Designing a minibinder against a YqgE/AlgH family protein

The target is a YqgE/AlgH family protein from a Saprospiraceae bacterium. Its binding site spans loops, strands and helices, mixing hydrophobic side chains with charged ones.

The target sequence, possibly a single domain: MKEKLSGGKLLIAEPFMQDVYFKRSVVLLCENSKHSTFGFILNKRLDIKINELVMNFPEFDGDLYFGGPVQNDTLHFIHTIGDVLDDCHQIAKGLYWGGNYNQLKALIKEGLVSNKDIKFFVGYSGWDLKQFKEEMNNKNWIVEDINLNYIFNSKDEILWKQVLNNKGNVYSVLSELPDYRSLLN

The starting 69-residue minibinder: RRRRRYRFVVDLRGRKVLAPEYSENTIELDEVPTLDRIEREIRRLFGLSPNIPLAAFDRAFDELIRARR

Computed backbone of the complex, before any changes:
């Protein structure tokens, strides 16, 4: 399955991953092309509301997420409202990243966007082609299909275990395994 | 018209990463109090020492300070 990865998949950090930013993470892969491979970590919530961070942002009870360790001075968003925002980029059916920011703010001001429609990130997860190929070949990531409930309706603290348990079989067992260090001799 | 869309940047881990050049969809957070708040929450979330610099914020912070002087 990993050989045909385009955007629109979840990358689940393998249980023994020790990277401080990615351990126990679930990443939404937004694009995987010859020119760009990037995504957003779904389950690493910052204790910041979007309207506390961005000047003149309309009232919105939406949390910010740590999307990854690249360019954390940039703001990004994913959403299900691509039919009403221009300049969106499709990740999968019904799921988009980016879009016209002024239109988004106007829709939020009018109360037409709920926090179940959209998620905001600072920074992103990025790979070059060599890094991504190596990490996939080393099985650093378990691949799962997109499920909008995992993205917009799940508790951050349990998402990693939840996705693995729902895959079943060996993945349920992997979700209970301890730290990566048990593999080193 | 489509020239270079990518450049290398340094991520929080100090790793060199190929990143897209800024585009019309990129929303930059360049206010110093905003960047300080983000950095503080990242350090809290990941248990990072306050004394260890984070590459992306150190450069952005220095540039903002110079621009405001």
């Amino acid at each position: 399955m990993k050989e045909k990865l385009s955007g629109g998949k979840l990358l689940i950090a393998e249980p023994f991953m020790q990277d401080v930013y990615f351990k126990r993470s679930v990443v939404l892969l937004c694009e995987n092309s010859k020119h760009s491979t990037f995504g957003f970590i779904l389950n690493k919530r910052l204790d910041i509301k979007i309207n506390e961070l961005v000047m003149n942002f309309p009232e919105f009870d939406g949390d910010l997420y740590f999307g990854g360790p690249v360019q954390n001075d940039t703001l990004h968003f994913i959403h299900t409202i691509g039919d009403v925002l221009d300049d969106c980029h499709q990740i999968a059916k019904g799921l988009y990243w980016g879009g016209n920011y002024n239109q988004l703010k106007a829709l939020i001001k009018e109360g037409l966007v709920s926090n179940k429609d959209i998620k905001f990130f600072v920074g992103y997860s990025g790979w070059d082609l060599k890094q991504f190929k190596e990490e996939m070949n080393n099985k650093n990531w378990i691949v799962e299909d997109i499920n909008l409930n995992y993205i917009f309706n799940s508790k951050d603290e349990i998402l990693w275990k939840q996705v693995l348990n729902n895959k079943g079989n060996v993945y349920s067992v992997l979700s209970e395994l301890p730290d990566y260090r048990s593999l080193l001799n | 018209r489509r020239r270079r869309r990518y450049r290398f940047v340094v991520d929080l881990r100090g790793r060199k990463v190929l990143a897209p050049e800024y585009s019309e969809n990129t929303i930059e957070l360049d206010e110093v109090p905003t960047l300080d708040r983000i950095e503080r929450e990242i350090r809290r979330l990941f248990g990072l020492s306050p004394n260890i610099p984070l590459a992306a914020f150190d450069r952005a912070f220095d540039e903002l300070i110079r621009a405001r002087r």

Structures are computed rather than measured, as is every verdict on whether a change strengthens, weakens or maintains binding. Each variant changes the binder and is compared with the baseline, the best design up to that point.

What does E28→T/P53→E do? Predicted affinity rises. In a binder loop, E28 only grazes target D73, while T28 lightly touches target D73 and T74; removing a negative charge near an aspartate may ease repulsion. In the binder's second helix, E53 rests against target V20, where proline has no stable contact. Binder L64 also settles against target N72 and D73, and binder R68 forms a salt bridge to that aspartate, though binder L29 loses target T74 and binder F57 loses target N72. Neither change can be credited alone, and both enter the baseline.

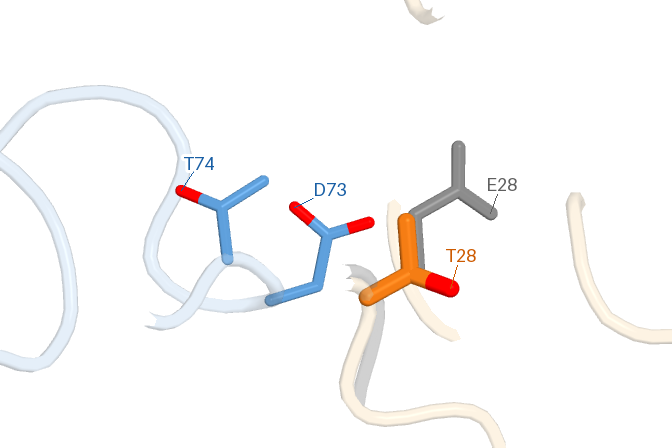
E28→T beside target D73 and T74, with the old side chain gray, the new one orange and target residues blue. These views use one predicted model apiece and draw its polar contacts as dashes; the discussion ignores those that don't recur across predictions.

How does F57→V/L64→K fare? It is predicted to bind worse. Both positions lie in the binder's second helix. V57 gives up only a faint contact with target Y21, but K64 loses leucine's packing against target N72 and D73, and binder R68 loses its salt bridge. Loosening this end of the helix is a plausible cause, and the baseline stays.

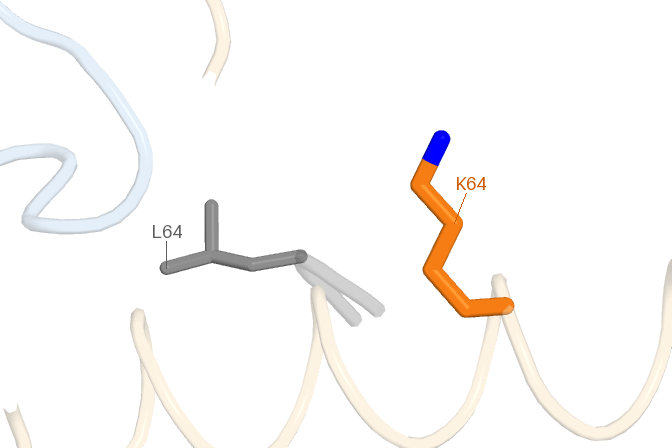
L64→K, with the old binder overlaid on the new pose.

What follows from R37→Q/E41→A in the first helix? Predicted affinity is essentially unchanged. Binder R37 lies against target I48 and pairs with target E52, whereas Q37 meets target L53. Binder A41 keeps target I48 but drops glutamate's hydrogen bond to the backbone of target D47, along with the like-charge pairing there. Binder R44 now forms a salt bridge with that aspartate. Gains and losses may cancel, and neither change is kept.

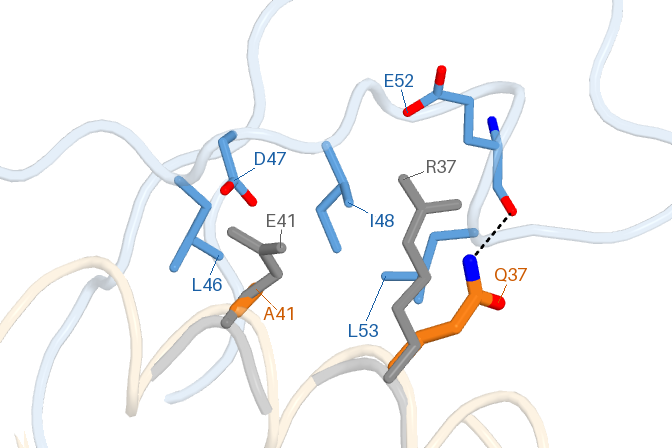
R37→Q/E41→A with target L46, D47, I48, E52 and L53.

How does the binder respond to P20→V/F57→W? The modelled interface deteriorates sharply. In the second strand, V20 brushes target S36 and Y124 instead of Q71 and Y124, while W57 loses the light touch on target Y21. Elsewhere, binder V9 leaves target Q71, and binder L64 leaves target N72 and D73. Since both changed positions have little direct contact, the effect may come through the binder's own shape.

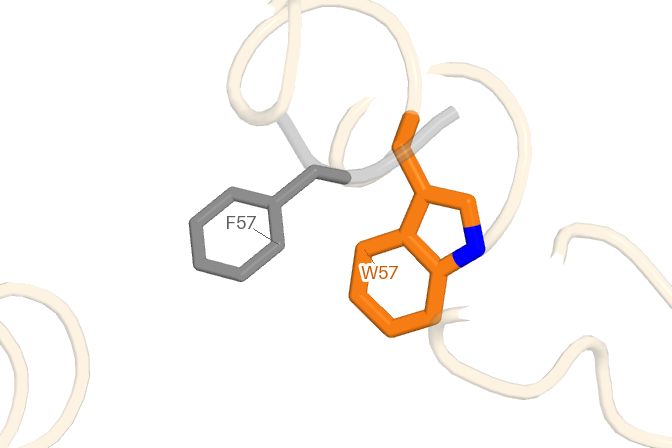
F57→W, with the old binder superimposed on the new pose.

What happens with R13→E/L64→Y? Predicted affinity falls steeply. The binder's loop residue R13 forms a salt bridge with target D19; E13 still lies against target Y21 but brings two negative charges together. Binder Y64 loses the packing on target N72 and D73, and the salt bridge from binder R68 disappears again. Charge repulsion and lost helix contacts could both contribute.

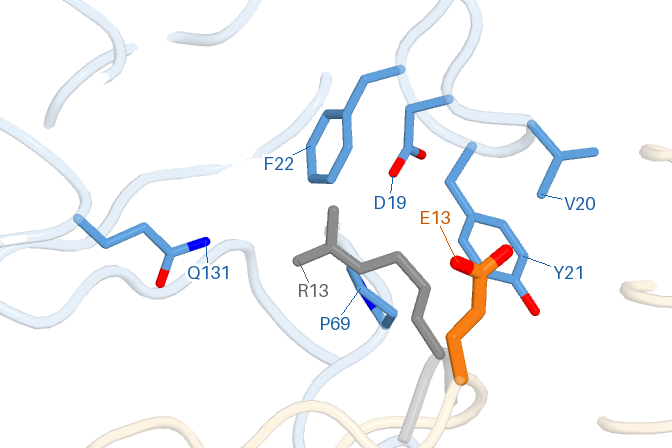
R13→E among target D19, V20, Y21, F22, P69 and Q131.

Where does R37→A/F46→Q lead? This variant is predicted to bind far worse and cannot be placed reliably on the target. In the baseline's first helix, F46 nestles among target V20, Y21, K44 and F66, a largely hydrophobic patch ill suited to polar glutamine. Alanine also cannot replace the salt bridge from binder R37 to target E52. That bridge is lost without net cost in R37→Q/E41→A, so F46→Q is the likelier cause, though it is not isolated.

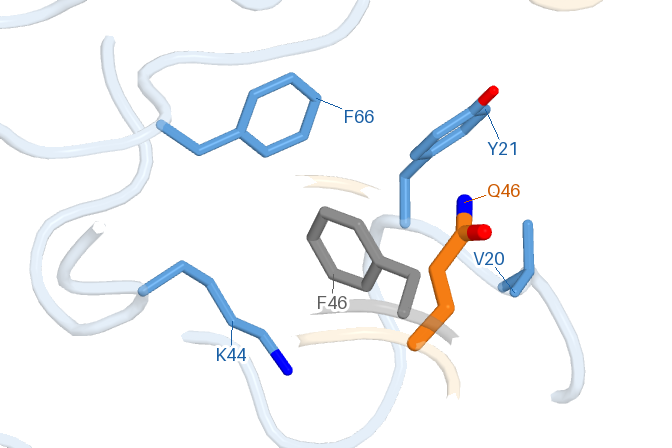
F46→Q with target V20, Y21, K44 and F66.

What is the effect of L12→E/R37→L? Predicted affinity drops greatly. Binder L12 reaches from its loop to target Y21, F66, P69 and N72, making a backbone hydrogen bond with the proline. E12 keeps none of this, probably because burying a charge among those rings is costly. Binder L37 retains target I48 without the salt bridge. The binder shifts, and its V9 and D11 lose their packing too.

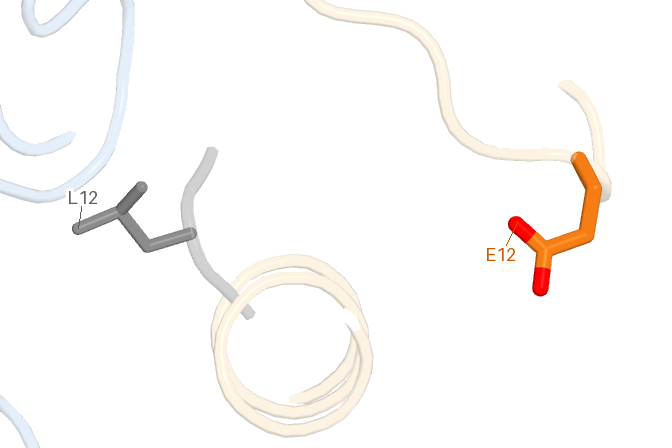
L12→E, with the old binder laid over the new pose.

How does A19→S/E31→K compare with the baseline? It is predicted to bind much worse, with no dependable bound arrangement. Binder A19, in the second strand, only skims target Q71 and Y124, and the binder's loop residue E31 only skims target M55. Such slight contacts do not explain the result.

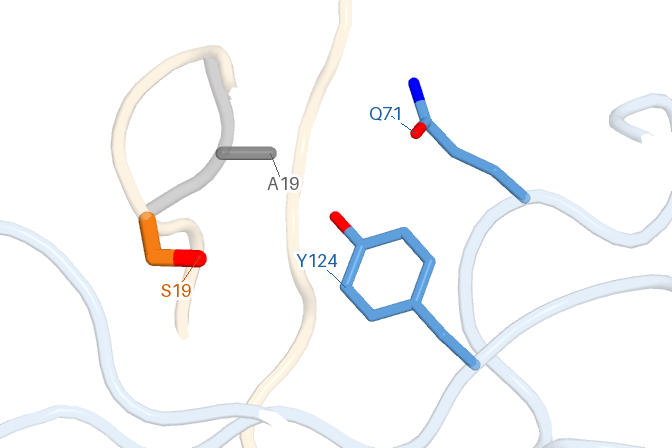
A19→S near target Q71 and Y124.

What comes of D11→E/L29→Q? The modelled interface deteriorates severely, leaving the binder's position uncertain. In the baseline, loop residue L29 sits against target L53, D73, L75 and V122, with a backbone hydrogen bond to the aspartate. Glutamine would put a polar amide into mostly nonpolar surroundings. Binder D11, in the first strand, fits against target P69 and V70, where the longer glutamate may not fit despite its matching charge.

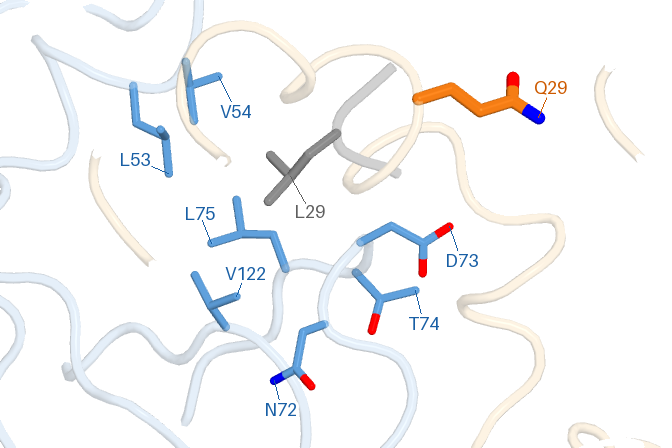
L29→Q, overlaid on the earlier design's pose, with target L53, V54, N72, D73, T74, L75 and V122.

What about V17→I/R44→D? Predicted affinity falls a long way. In the second strand, V17 contacts target V70 and G126, but I17 meets target S36 in a shifted pose. In the first helix, D44 loses arginine's faint contact with target D47, which may repel it. Binder P20 gains target F38 and W97, apparently too little to offset binder D11 leaving target P69 and V70 and binder L12 leaving target Y21.

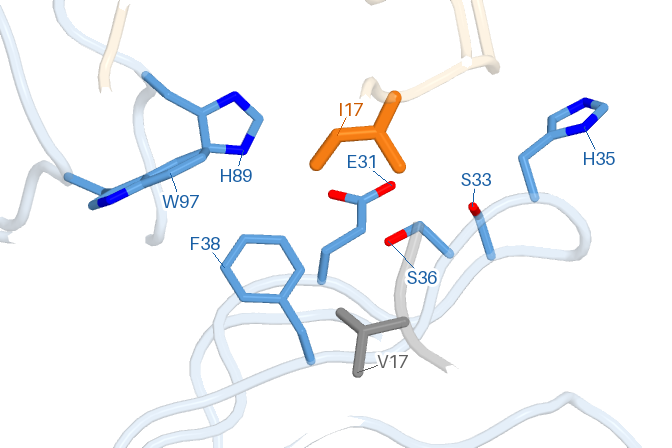
V17→I, with the old binder overlaid on the new pose, near target E31, S33, H35, S36, F38, H89 and W97.

How does D11→Y/E41→R turn out? It is predicted to bind far worse, and no trustworthy pose emerges. Arginine might seem a good partner for target D47, but binder E41 hydrogen-bonds to that residue's backbone and leans on target I48, so charge is only part of its role. Tyrosine may also be too bulky beside target P69 and V70. The two effects cannot be separated.

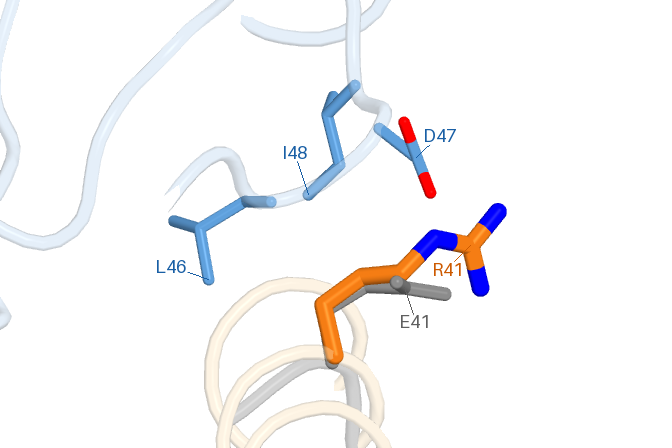
E41→R beside target L46, D47 and I48.

What does P33→A/E39→R bring? Predicted affinity rises. Both positions are in the first helix, and neither holds a lasting target contact before or after. Binder T26 regains the packing on target T74 seen in the starting design. Alanine and arginine may alter the helix's stability or the binder's charge balance, but the contacts offer little explanation. Both changes join the baseline.

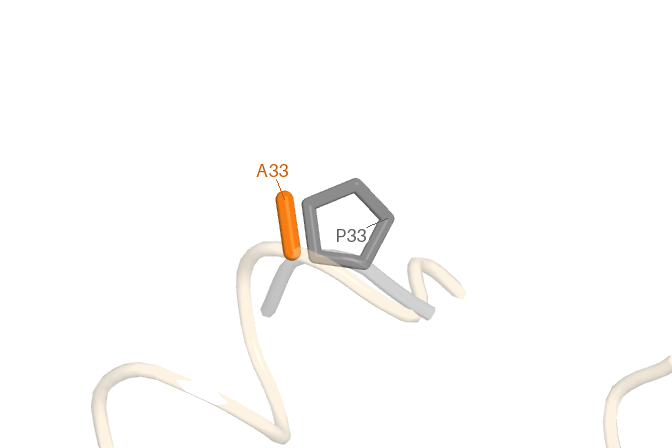
P33→A in the binder.

How does D11→G/F57→W affect this baseline? The modelled interface deteriorates greatly. Glycine lacks the side chain that binder D11 rests on target P69 and V70, and only grazes the valine. Binder W57 goes beyond phenylalanine's light touch to press on target Y21 and P69. However, the pose shifts, and binder L12 loses target Y21, F66 and the hydrogen bond to P69. Tryptophan may compete for leucine's place, while glycine may loosen the strand.

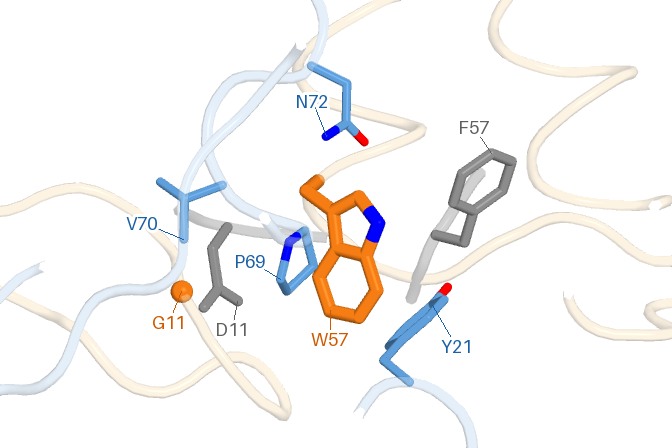
D11→G/F57→W, with the old binder superimposed on the new pose, beside target Y21, P69, V70 and N72.

What results from L12→I/V17→L? The variant is predicted to bind worse. Binder I12 keeps leucine's partners and backbone hydrogen bond, binder L17 touches target G126 as well as V70, and binder R13 gains target P69. These contacts do not account for the decline, though altered branching and bulk could make the fit less comfortable.

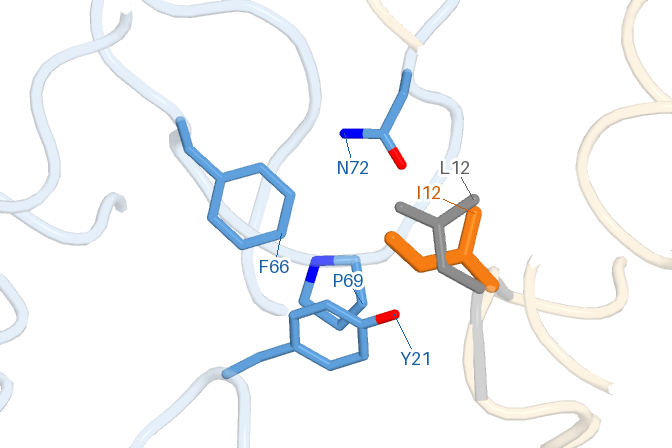
L12→I among target Y21, F66, P69 and N72.

How does P20→R/N25→L fare? Predicted affinity falls sharply. Binder R20 loses proline's glancing contacts with target Q71 and Y124, while the previously unengaged loop position 25 now meets target H89. The binder moves, pulling its D11 off target P69 and V70 and its L12 off target Y21. Together with the earlier valine variant, this suggests that proline helps hold the binder's shape, although it is never replaced alone.

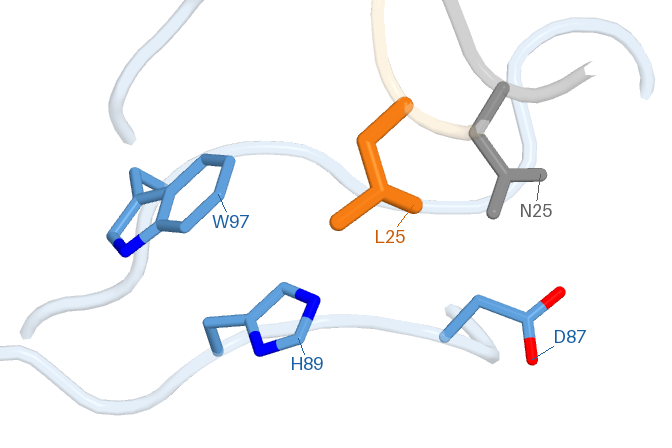
N25→L near target D87, H89 and W97.

The best design overall carries E28→T/P33→A/E39→R/P53→E and is predicted to bind far better than the start. Its interface is modelled with confidence and includes a salt bridge from binder E53 to target R181.

Its sequence: RRRRRYRFVVDLRGRKVLAPEYSENTITLDEVATLDRIRREIRRLFGLSPNIELAAFDRAFDELIRARR

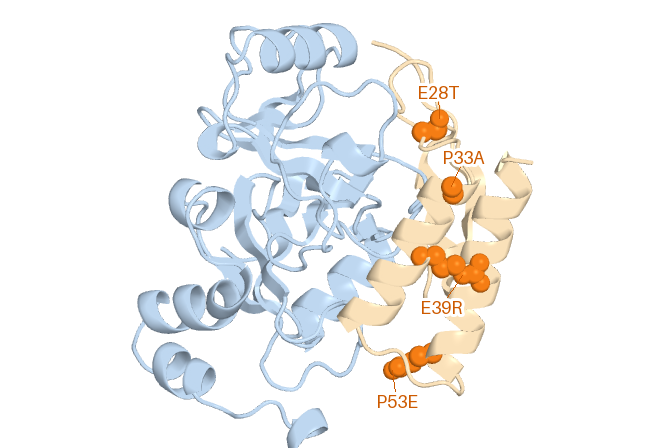
The final complex, with the target pale blue, the binder pale orange and side chains that differ from the start as orange spheres.

The predictions favor a binder that covers two hydrophobic regions. Binder L12 and F46 supply a leucine and an aromatic ring around target Y21 and F66, while binder I27, L29 and I38 supply aliphatic side chains across target L53, L75, F77 and V122. Backbone hydrogen bonds to target P69, D73 and L75 align these contacts. Around them, the favored binder keeps compact D11 and V17 against target V70, leucine at 64 against target N72 and D73, and positive R13 and R68 facing target D19 and D73, respectively.

The predicted gains come from peripheral pairs, binder T28 with E53 and A33 with R39, while positions 37 and 41 tolerate glutamine and alanine together. Since all changes come in pairs, individual cautions remain inferences. The predictions argue against polar side chains at binder positions 12, 29 and 46, negative charges facing target D19 or D47, and replacing binder D11, P20, F57 or L64. They also favor preserving the existing pose over gaining new contacts that displace it.